# Designing a minibinder for DNA polymerase subunit beta

How can a small protein grip a surface that mixes exposed hydrocarbon with charged side chains? Nonpolar groups need close cover, while charges pulled out of water need partners. This site on bacterial DNA polymerase subunit beta poses both problems for a 64-residue minibinder.

Target: MTAAASVTKFGLPADVVMRLCAVFAGWPEITGVLLYGSRAKGTWRKASDIDLCLQADTLGVRDLLRIEGEIDDLLLPWKVDLSLWHQIEEEDLRGHIRRVAVELCPSDILAG

Starting binder: QSEAERKIQRRRELYPNYPGSPDYIEEFREEERLREEKGLDPESPAVKAYLRRREERRRRKRFQ

Backbone model:
Amino acid sequence: MTAAASVTKFGLPADVVMRLCAVFAGWPEITGVLLYGSRAKGTWRKASDIDLCLQADTLGVRDLLRIEGEIDDLLLPWKVDLSLWHQIEEEDLRGHIRRVAVELCPSDILAG
Amino acid sequence: QSEAERKIQRRRELYPNYPGSPDYIEEFREEERLREEKGLDPESPAVKAYLRRREERRRRKRFQ
Repeated sequence: MTAAASVTKFGLPADVVMRLCAVFAGWPEITGVLLYGSRAKGTWRKASDIDLCLQADTLGVRDLLRIEGEIDDLLLPWKVDLSLWHQIEEEDLRGHIRRVAVELCPSDILAG
Repeated sequence: QSEAERKIQRRRELYPNYPGSPDYIEEFREEERLREEKGLDPESPAVKAYLRRREERRRRKRFQ
């Protein structure tokens, strides 16, 4: 058994995806976790960021900072760039997310 | 040895095949300093400055 057998199509170990989704599952306000950027497009490199956008209309900046603290406790070797969909105003970014985003966490995992 | 340094060492033990980039390590240390000194209070000037820098980094990425 090798590490390659446990790697997702996003270039991330499967346990890393599960650990991230467990954090988000602890927040019932989060109804979707969208992966975008190079990992969603399939152009990722080993060190590429994990670009995530949360669908969570009732959460604000204080909640985002708390979620980021929980992710930091996972001790991941990748930078996780976390944002709230309803707070993104830049059209280039919104357009990119609409075109490429995939759900990182299945809805049954988020439901808990 | 600071809390940030202990976490960096722990991460290297958990993920030995990924040493991280210097920029990510520096950002991680900044976040730990914010947590240790003022917490992650969005009204703090240090936290606001950090959030502004993060937003600007996101804007500089090339998205299509």

All structures and binding outcomes here are computed, not measured. Each trial makes substitutions in the working design, the best binder so far, and only improvements carry forward.

## Trial 1

How does R58H affect binding?

Result: Negatively, the prediction says. In the binder's third helix, Arg58 forms a salt bridge with target Asp81, hydrogen-bonds to the Leu82 backbone and rests against Leu93. Histidine, shorter and mostly neutral, probably cannot do the same, though the variant has no reliable pose.

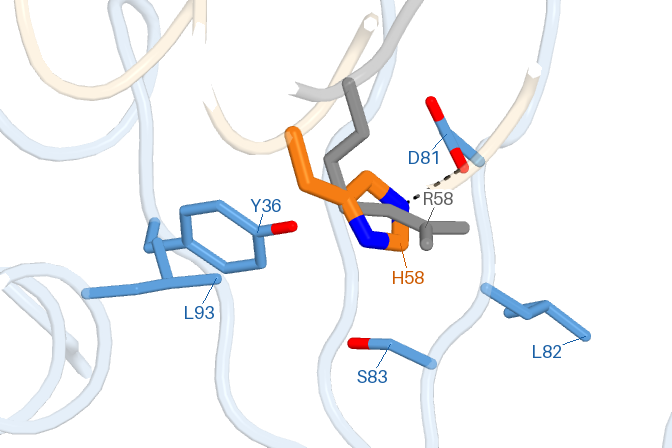
R58H near target Asp81, Leu82 and Leu93, with the old side chain gray, the new orange and target residues blue. Here and below, any dashes link polar atoms that lie close in one sampled model; the text goes by what most predictions agree on, which may be fewer bonds.

## Trial 2

Is R58V worse than the working design?

Result: Yes, predicted binding is worse. Binder Val58 only grazes target Asp81 and Leu93. Binder Arg57 takes up a salt bridge with Asp81, apparently too little to replace a long, positive side chain at 58.

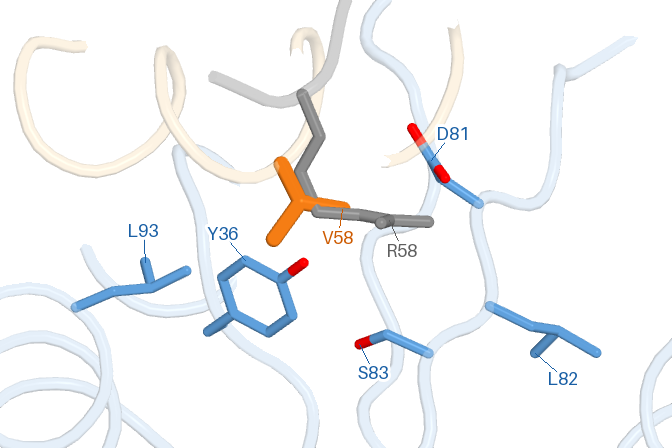
R58V near target Tyr36, Asp81 and Leu93.

## Trial 3

Does Y18L/K61Y improve binding?

Result: No, predicted binding falls sharply. Binder Tyr18 originally lies against target Lys46, Pro77 and Trp78, while binder Lys61 pairs with target Asp49, Asp51 and Asp81. Losing either ring or charge could matter; the variant cannot be placed confidently.

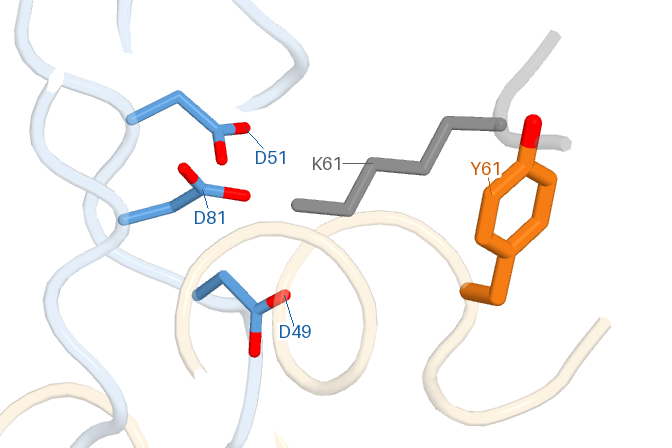
K61Y, overlaid on the earlier pose, near target Asp49, Asp51 and Asp81.

## Trial 4

What is the impact of L14K/R54F/R57L?

Result: Strongly negative in the prediction, with no dependable pose. The substitutions put a charge where binder Leu14 meets target Leu75 and remove the arginine paired with target Glu68. Easing the repulsion between binder Arg57 and target Lys79 seemingly cannot compensate.

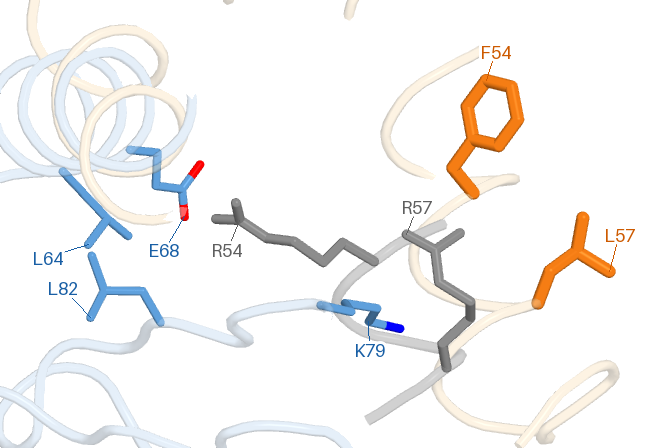
R54F/R57L, overlaid on the earlier pose, near target Glu68 and Lys79.

## Trial 5

Does Y24W/Q64Y weaken binding?

Result: No, predicted binding is comparable, and neither substitution is kept. Binder Trp24 still covers target Pro77, Trp78 and Lys79 but lacks tyrosine's hydrogen bond to the Leu76 backbone, suggesting that packing matters more. The binder's last residue trades backbone hydrogen bonding with target His96 and Arg99 for Lys41.

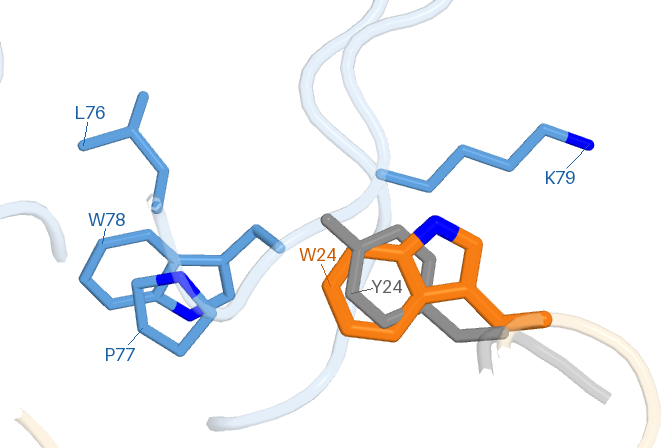
Y24W near target Pro77, Trp78 and Lys79.

## Trial 6

Does N17D/P42E improve on the working design?

Result: Yes, predicted binding improves, and both loop substitutions carry forward. Where binder Pro42 meets target Arg62 and Leu65, Glu42 instead hydrogen-bonds to target Gln87 and the Val61 backbone. Binder Asp17 loses a backbone hydrogen bond to target Lys46. The new polar contacts may help, but neither substitution is tested alone.

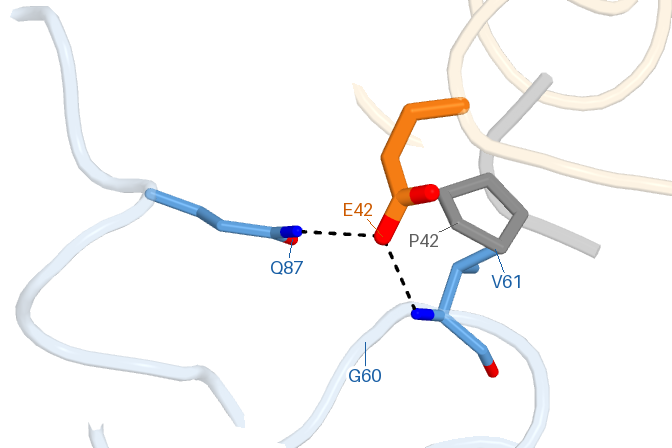
P42E near target Val61 and Gln87, with the old binder overlaid on the new pose.

## Trial 7

How does Y24H affect binding?

Result: Modelled binding weakens. Tyr24, in the binder's second helix, now hydrogen-bonds to target Asp49 and leans on Lys79. Histidine keeps only the latter contact, and its smaller ring may suit this surface less well.

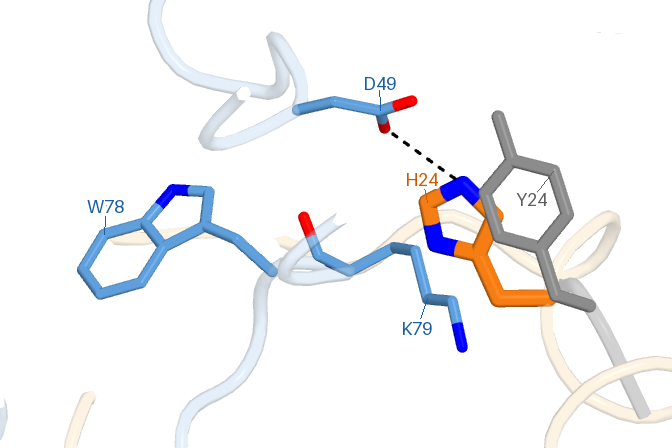
Y24H near target Asp49, Trp78 and Lys79.

## Trial 8

Is G20I/E55A/R58K worse at binding?

Result: No, it is predicted to be better and becomes the working design. Binder Ile20 adds packing against target Pro77, and E55A removes a negative charge beside target Glu90. Binder Lys58 preserves the salt bridge to target Asp81 and hydrogen-bonds to Ser83. The pose also shifts, so the credit cannot be assigned.

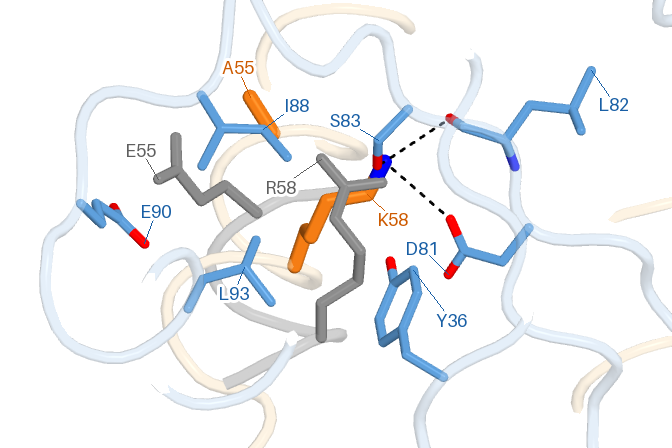
E55A/R58K near target Asp81, Ser83 and Glu90.

## Trial 9

Does R11F/E27Q/R54Y strengthen binding?

Result: No, predicted binding is far weaker, and the pose is uncertain. Binder Arg11 hydrogen-bonds to the target backbone at Asp72 and Leu76, while binder Glu27 and Arg54 pair with target Lys79 and Glu68, respectively. Neutral replacements probably sacrifice much of this network.

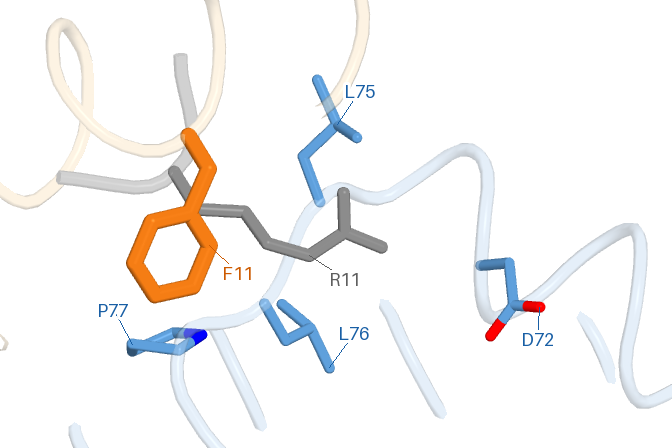
R11F near target Asp72, Leu75 and Leu76.

## Trial 10

What does Y18P/E31K/E42V do to binding?

Result: Computed binding drops steeply. In a shifted pose, binder Pro18 misses target Pro13, and binder Val42 loses the hydrogen bond to the backbone of target Arg62. E31K removes a like charge near target Asp72 but finds no steady partner. Proline may also distort the binder loop, where neighbouring residues lose contacts.

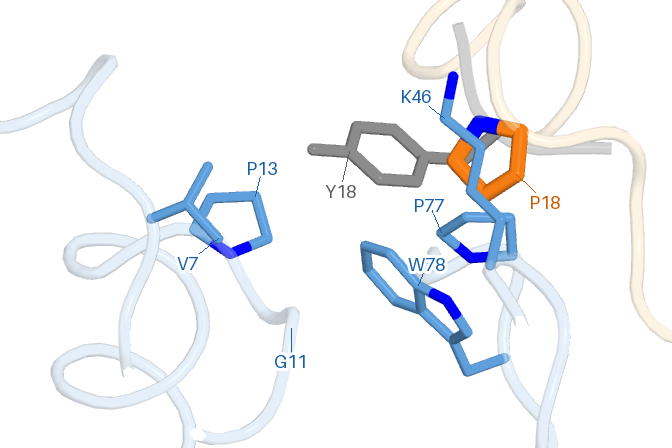
Y18P near target Pro13, Lys46, Pro77 and Trp78.

## Trial 11

Is K58H/R59T worse than the working design?

Result: Yes, according to the prediction. Binder His58 offers target Asp81 a hydrogen bond in place of a salt bridge, and binder Thr59 loses touch with target Glu90. Binder Phe63 also leaves target Tyr36, Leu93 and His96. Any of these losses could contribute.

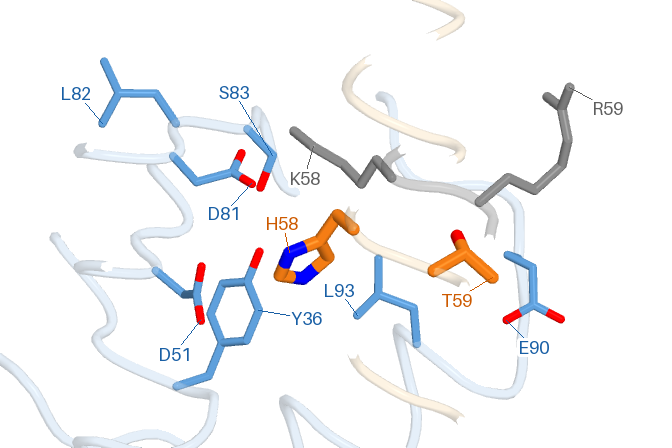
K58H/R59T near target Asp81, Ser83 and Glu90.

## Trial 12

Does R10E improve binding?

Result: Yes, predicted binding improves, and R10E is kept. Both side chains at this first-helix position touch target Leu75, so local contacts do not explain the gain. The pose shifts: binder Arg52 takes over from Arg54 in pairing with target Glu68, and binder Tyr15 gains a hydrogen bond to target Asp15.

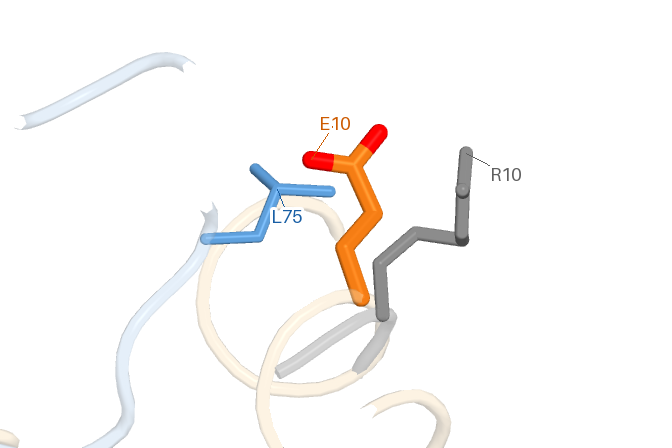
R10E beside target Leu75.

## Trial 13

What is the impact of Y15I/E27W/F63L?

Result: A large predicted loss, with no trustworthy pose. Isoleucine cannot reproduce binder Tyr15's hydrogen bonds to target Asp15 and Arg19, and tryptophan cannot form the salt bridge to target Lys79. Leucine offers less surface to target Tyr36, Leu93 and His96. Which matters most is unresolved.

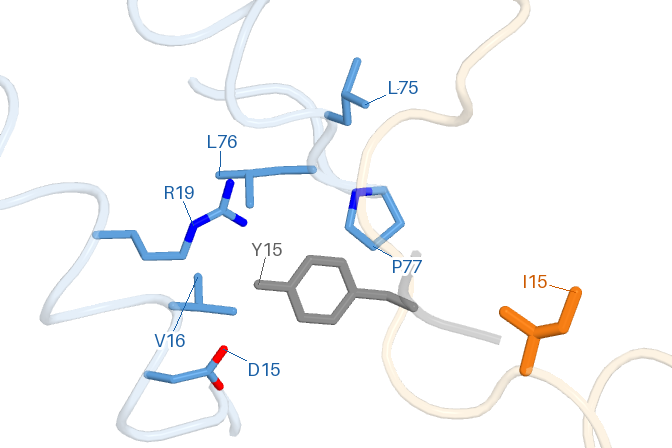
Y15I, overlaid on the earlier pose, near target Asp15, Val16 and Arg19.

## Trial 14

Is L14Y/D17T worse at binding?

Result: Yes, it is predicted to be far worse. Binder Tyr14 keeps contact with target Leu75 and adds a hydrogen bond to Arg19, while binder Thr17 retains the backbone bond to target Lys46. Binder Arg59 leaves target Leu93, but the contacts hardly explain so large a decline.

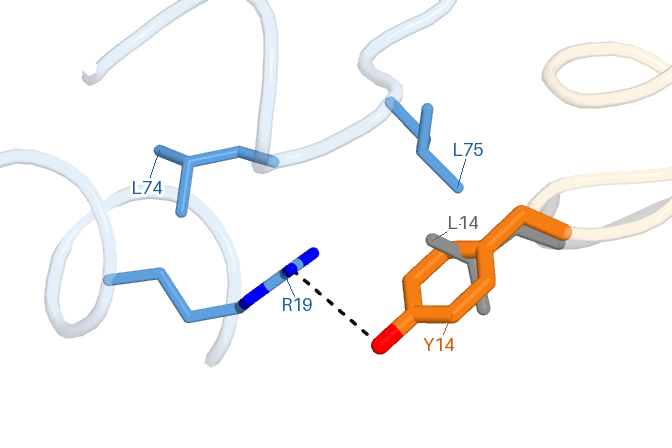
L14Y near target Arg19 and Leu75.

## Trial 15

Does Y15H/R52W/Q64I improve on the working design?

Result: No, modelled binding declines as the pose shifts. Binder His15 bonds to the target's Leu75 backbone instead of Asp15 and Arg19. Binder Trp52 loses arginine's hold on target Leu64, Glu68 and Leu82. Either loss could matter; the binder's last residue remains peripheral.

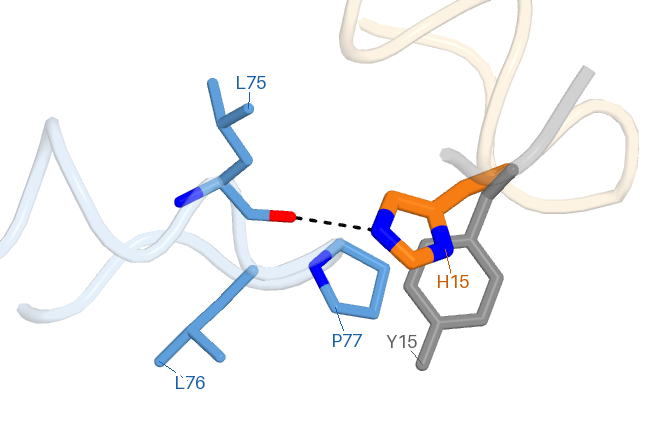
Y15H near target Leu75 and Pro77, with the old binder overlaid on the new pose.

## Trial 16

How does S21D affect binding?

Result: The predicted effect is negative. Binder Ser21 merely brushes target Ala47, and aspartate adds only a glancing contact with target Arg45. The cost may be indirect, since the pose shifts and binder Pro19 and Tyr24 leave target Lys46 and Pro77, respectively.

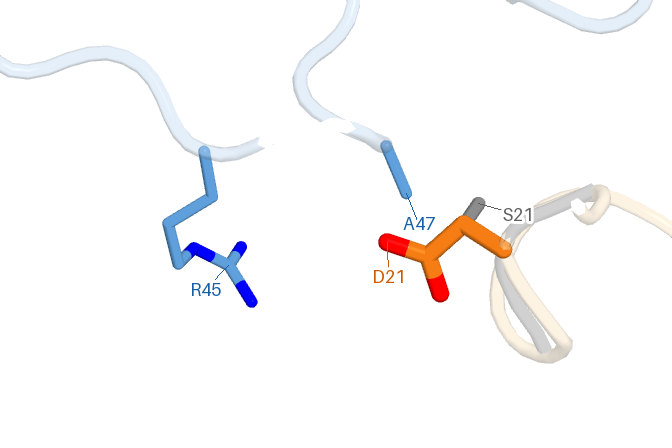
S21D near target Arg45 and Ala47.

## Trial 17

Does S21A/Y24H/F63M weaken binding?

Result: Yes, predicted binding is much weaker, and the pose shifts. Binder Ala21 remains marginal, while Met63 loses phenylalanine's packing. Binder His24 hydrogen-bonds to target Asp49 but leaves Pro77 and Trp78. With trial 7, this suggests that a larger ring matters more than reaching Asp49.

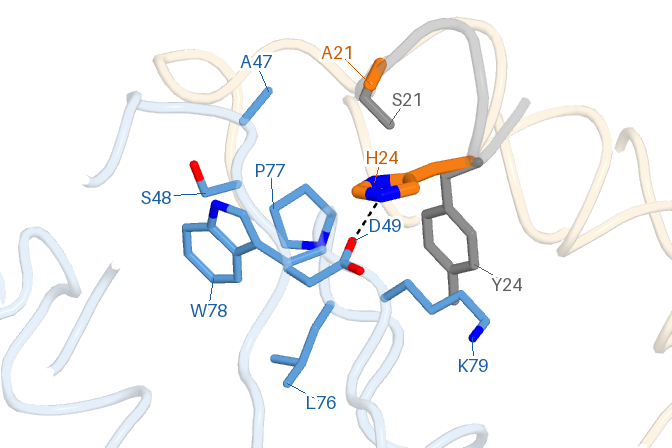
S21A/Y24H near target Ala47, Asp49, Pro77 and Lys79.

## Trial 18

Does Y18L alone improve binding?

Result: No, predicted binding falls sharply. In a different pose, binder Leu18 touches target Lys46, Ala47 and Pro77 but loses Pro13 and Trp78. Tyrosine's broad, flat ring probably spans this patch better, which may also help explain trial 3.

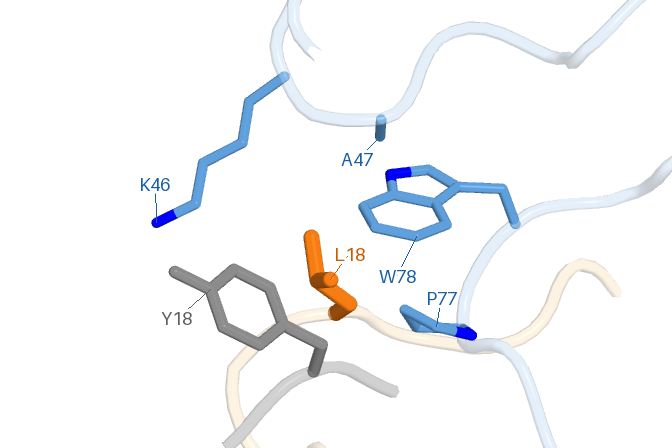
Y18L near target Lys46, Pro77 and Trp78, with the old binder overlaid on the new pose.

## What this target wants

The best design emerges from trial 12, carries R10E/N17D/G20I/P42E/E55A/R58K and is predicted to bind far better than the start.

Final binder: QSEAERKIQERRELYPDYPISPDYIEEFREEERLREEKGLDEESPAVKAYLRRRAERKRRKRFQ

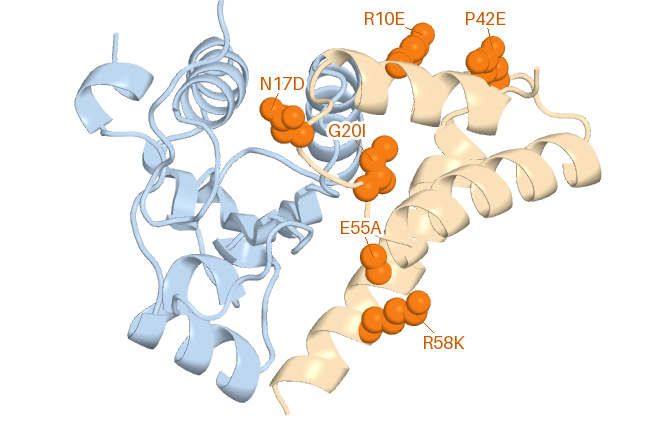
The final complex, with the target pale blue, the binder pale orange and substituted side chains as orange spheres.

The predictions favor broad nonpolar cover over the target loop from Leu75 to Lys79. Binder Tyr18 and a large aromatic ring at 24 have the clearest support. Binder Leu14 and Ile20 add packing, Arg11 and Tyr15 combine packing with hydrogen bonds, and Glu27 pairs with target Lys79, though these are tested only in combinations.

Along the third helix, the predictions favor long, positive side chains facing the target's acids. In the final model, binder Lys48, Arg52, Arg59, Arg60 and Arg62 pair with target Asp72, Glu68, Asp81, Glu90 and Asp51, respectively, while binder Phe63 covers target Tyr36, Leu93 and His96. Designs with arginine or lysine at 58 fare best, although Arg59 ultimately supplies the bridge to Asp81.

In the binder, the predictions argue against leucine at 18, aspartate at 21, histidine at 24, and histidine or valine at 58, and against removing several interface charges or aromatic rings at once.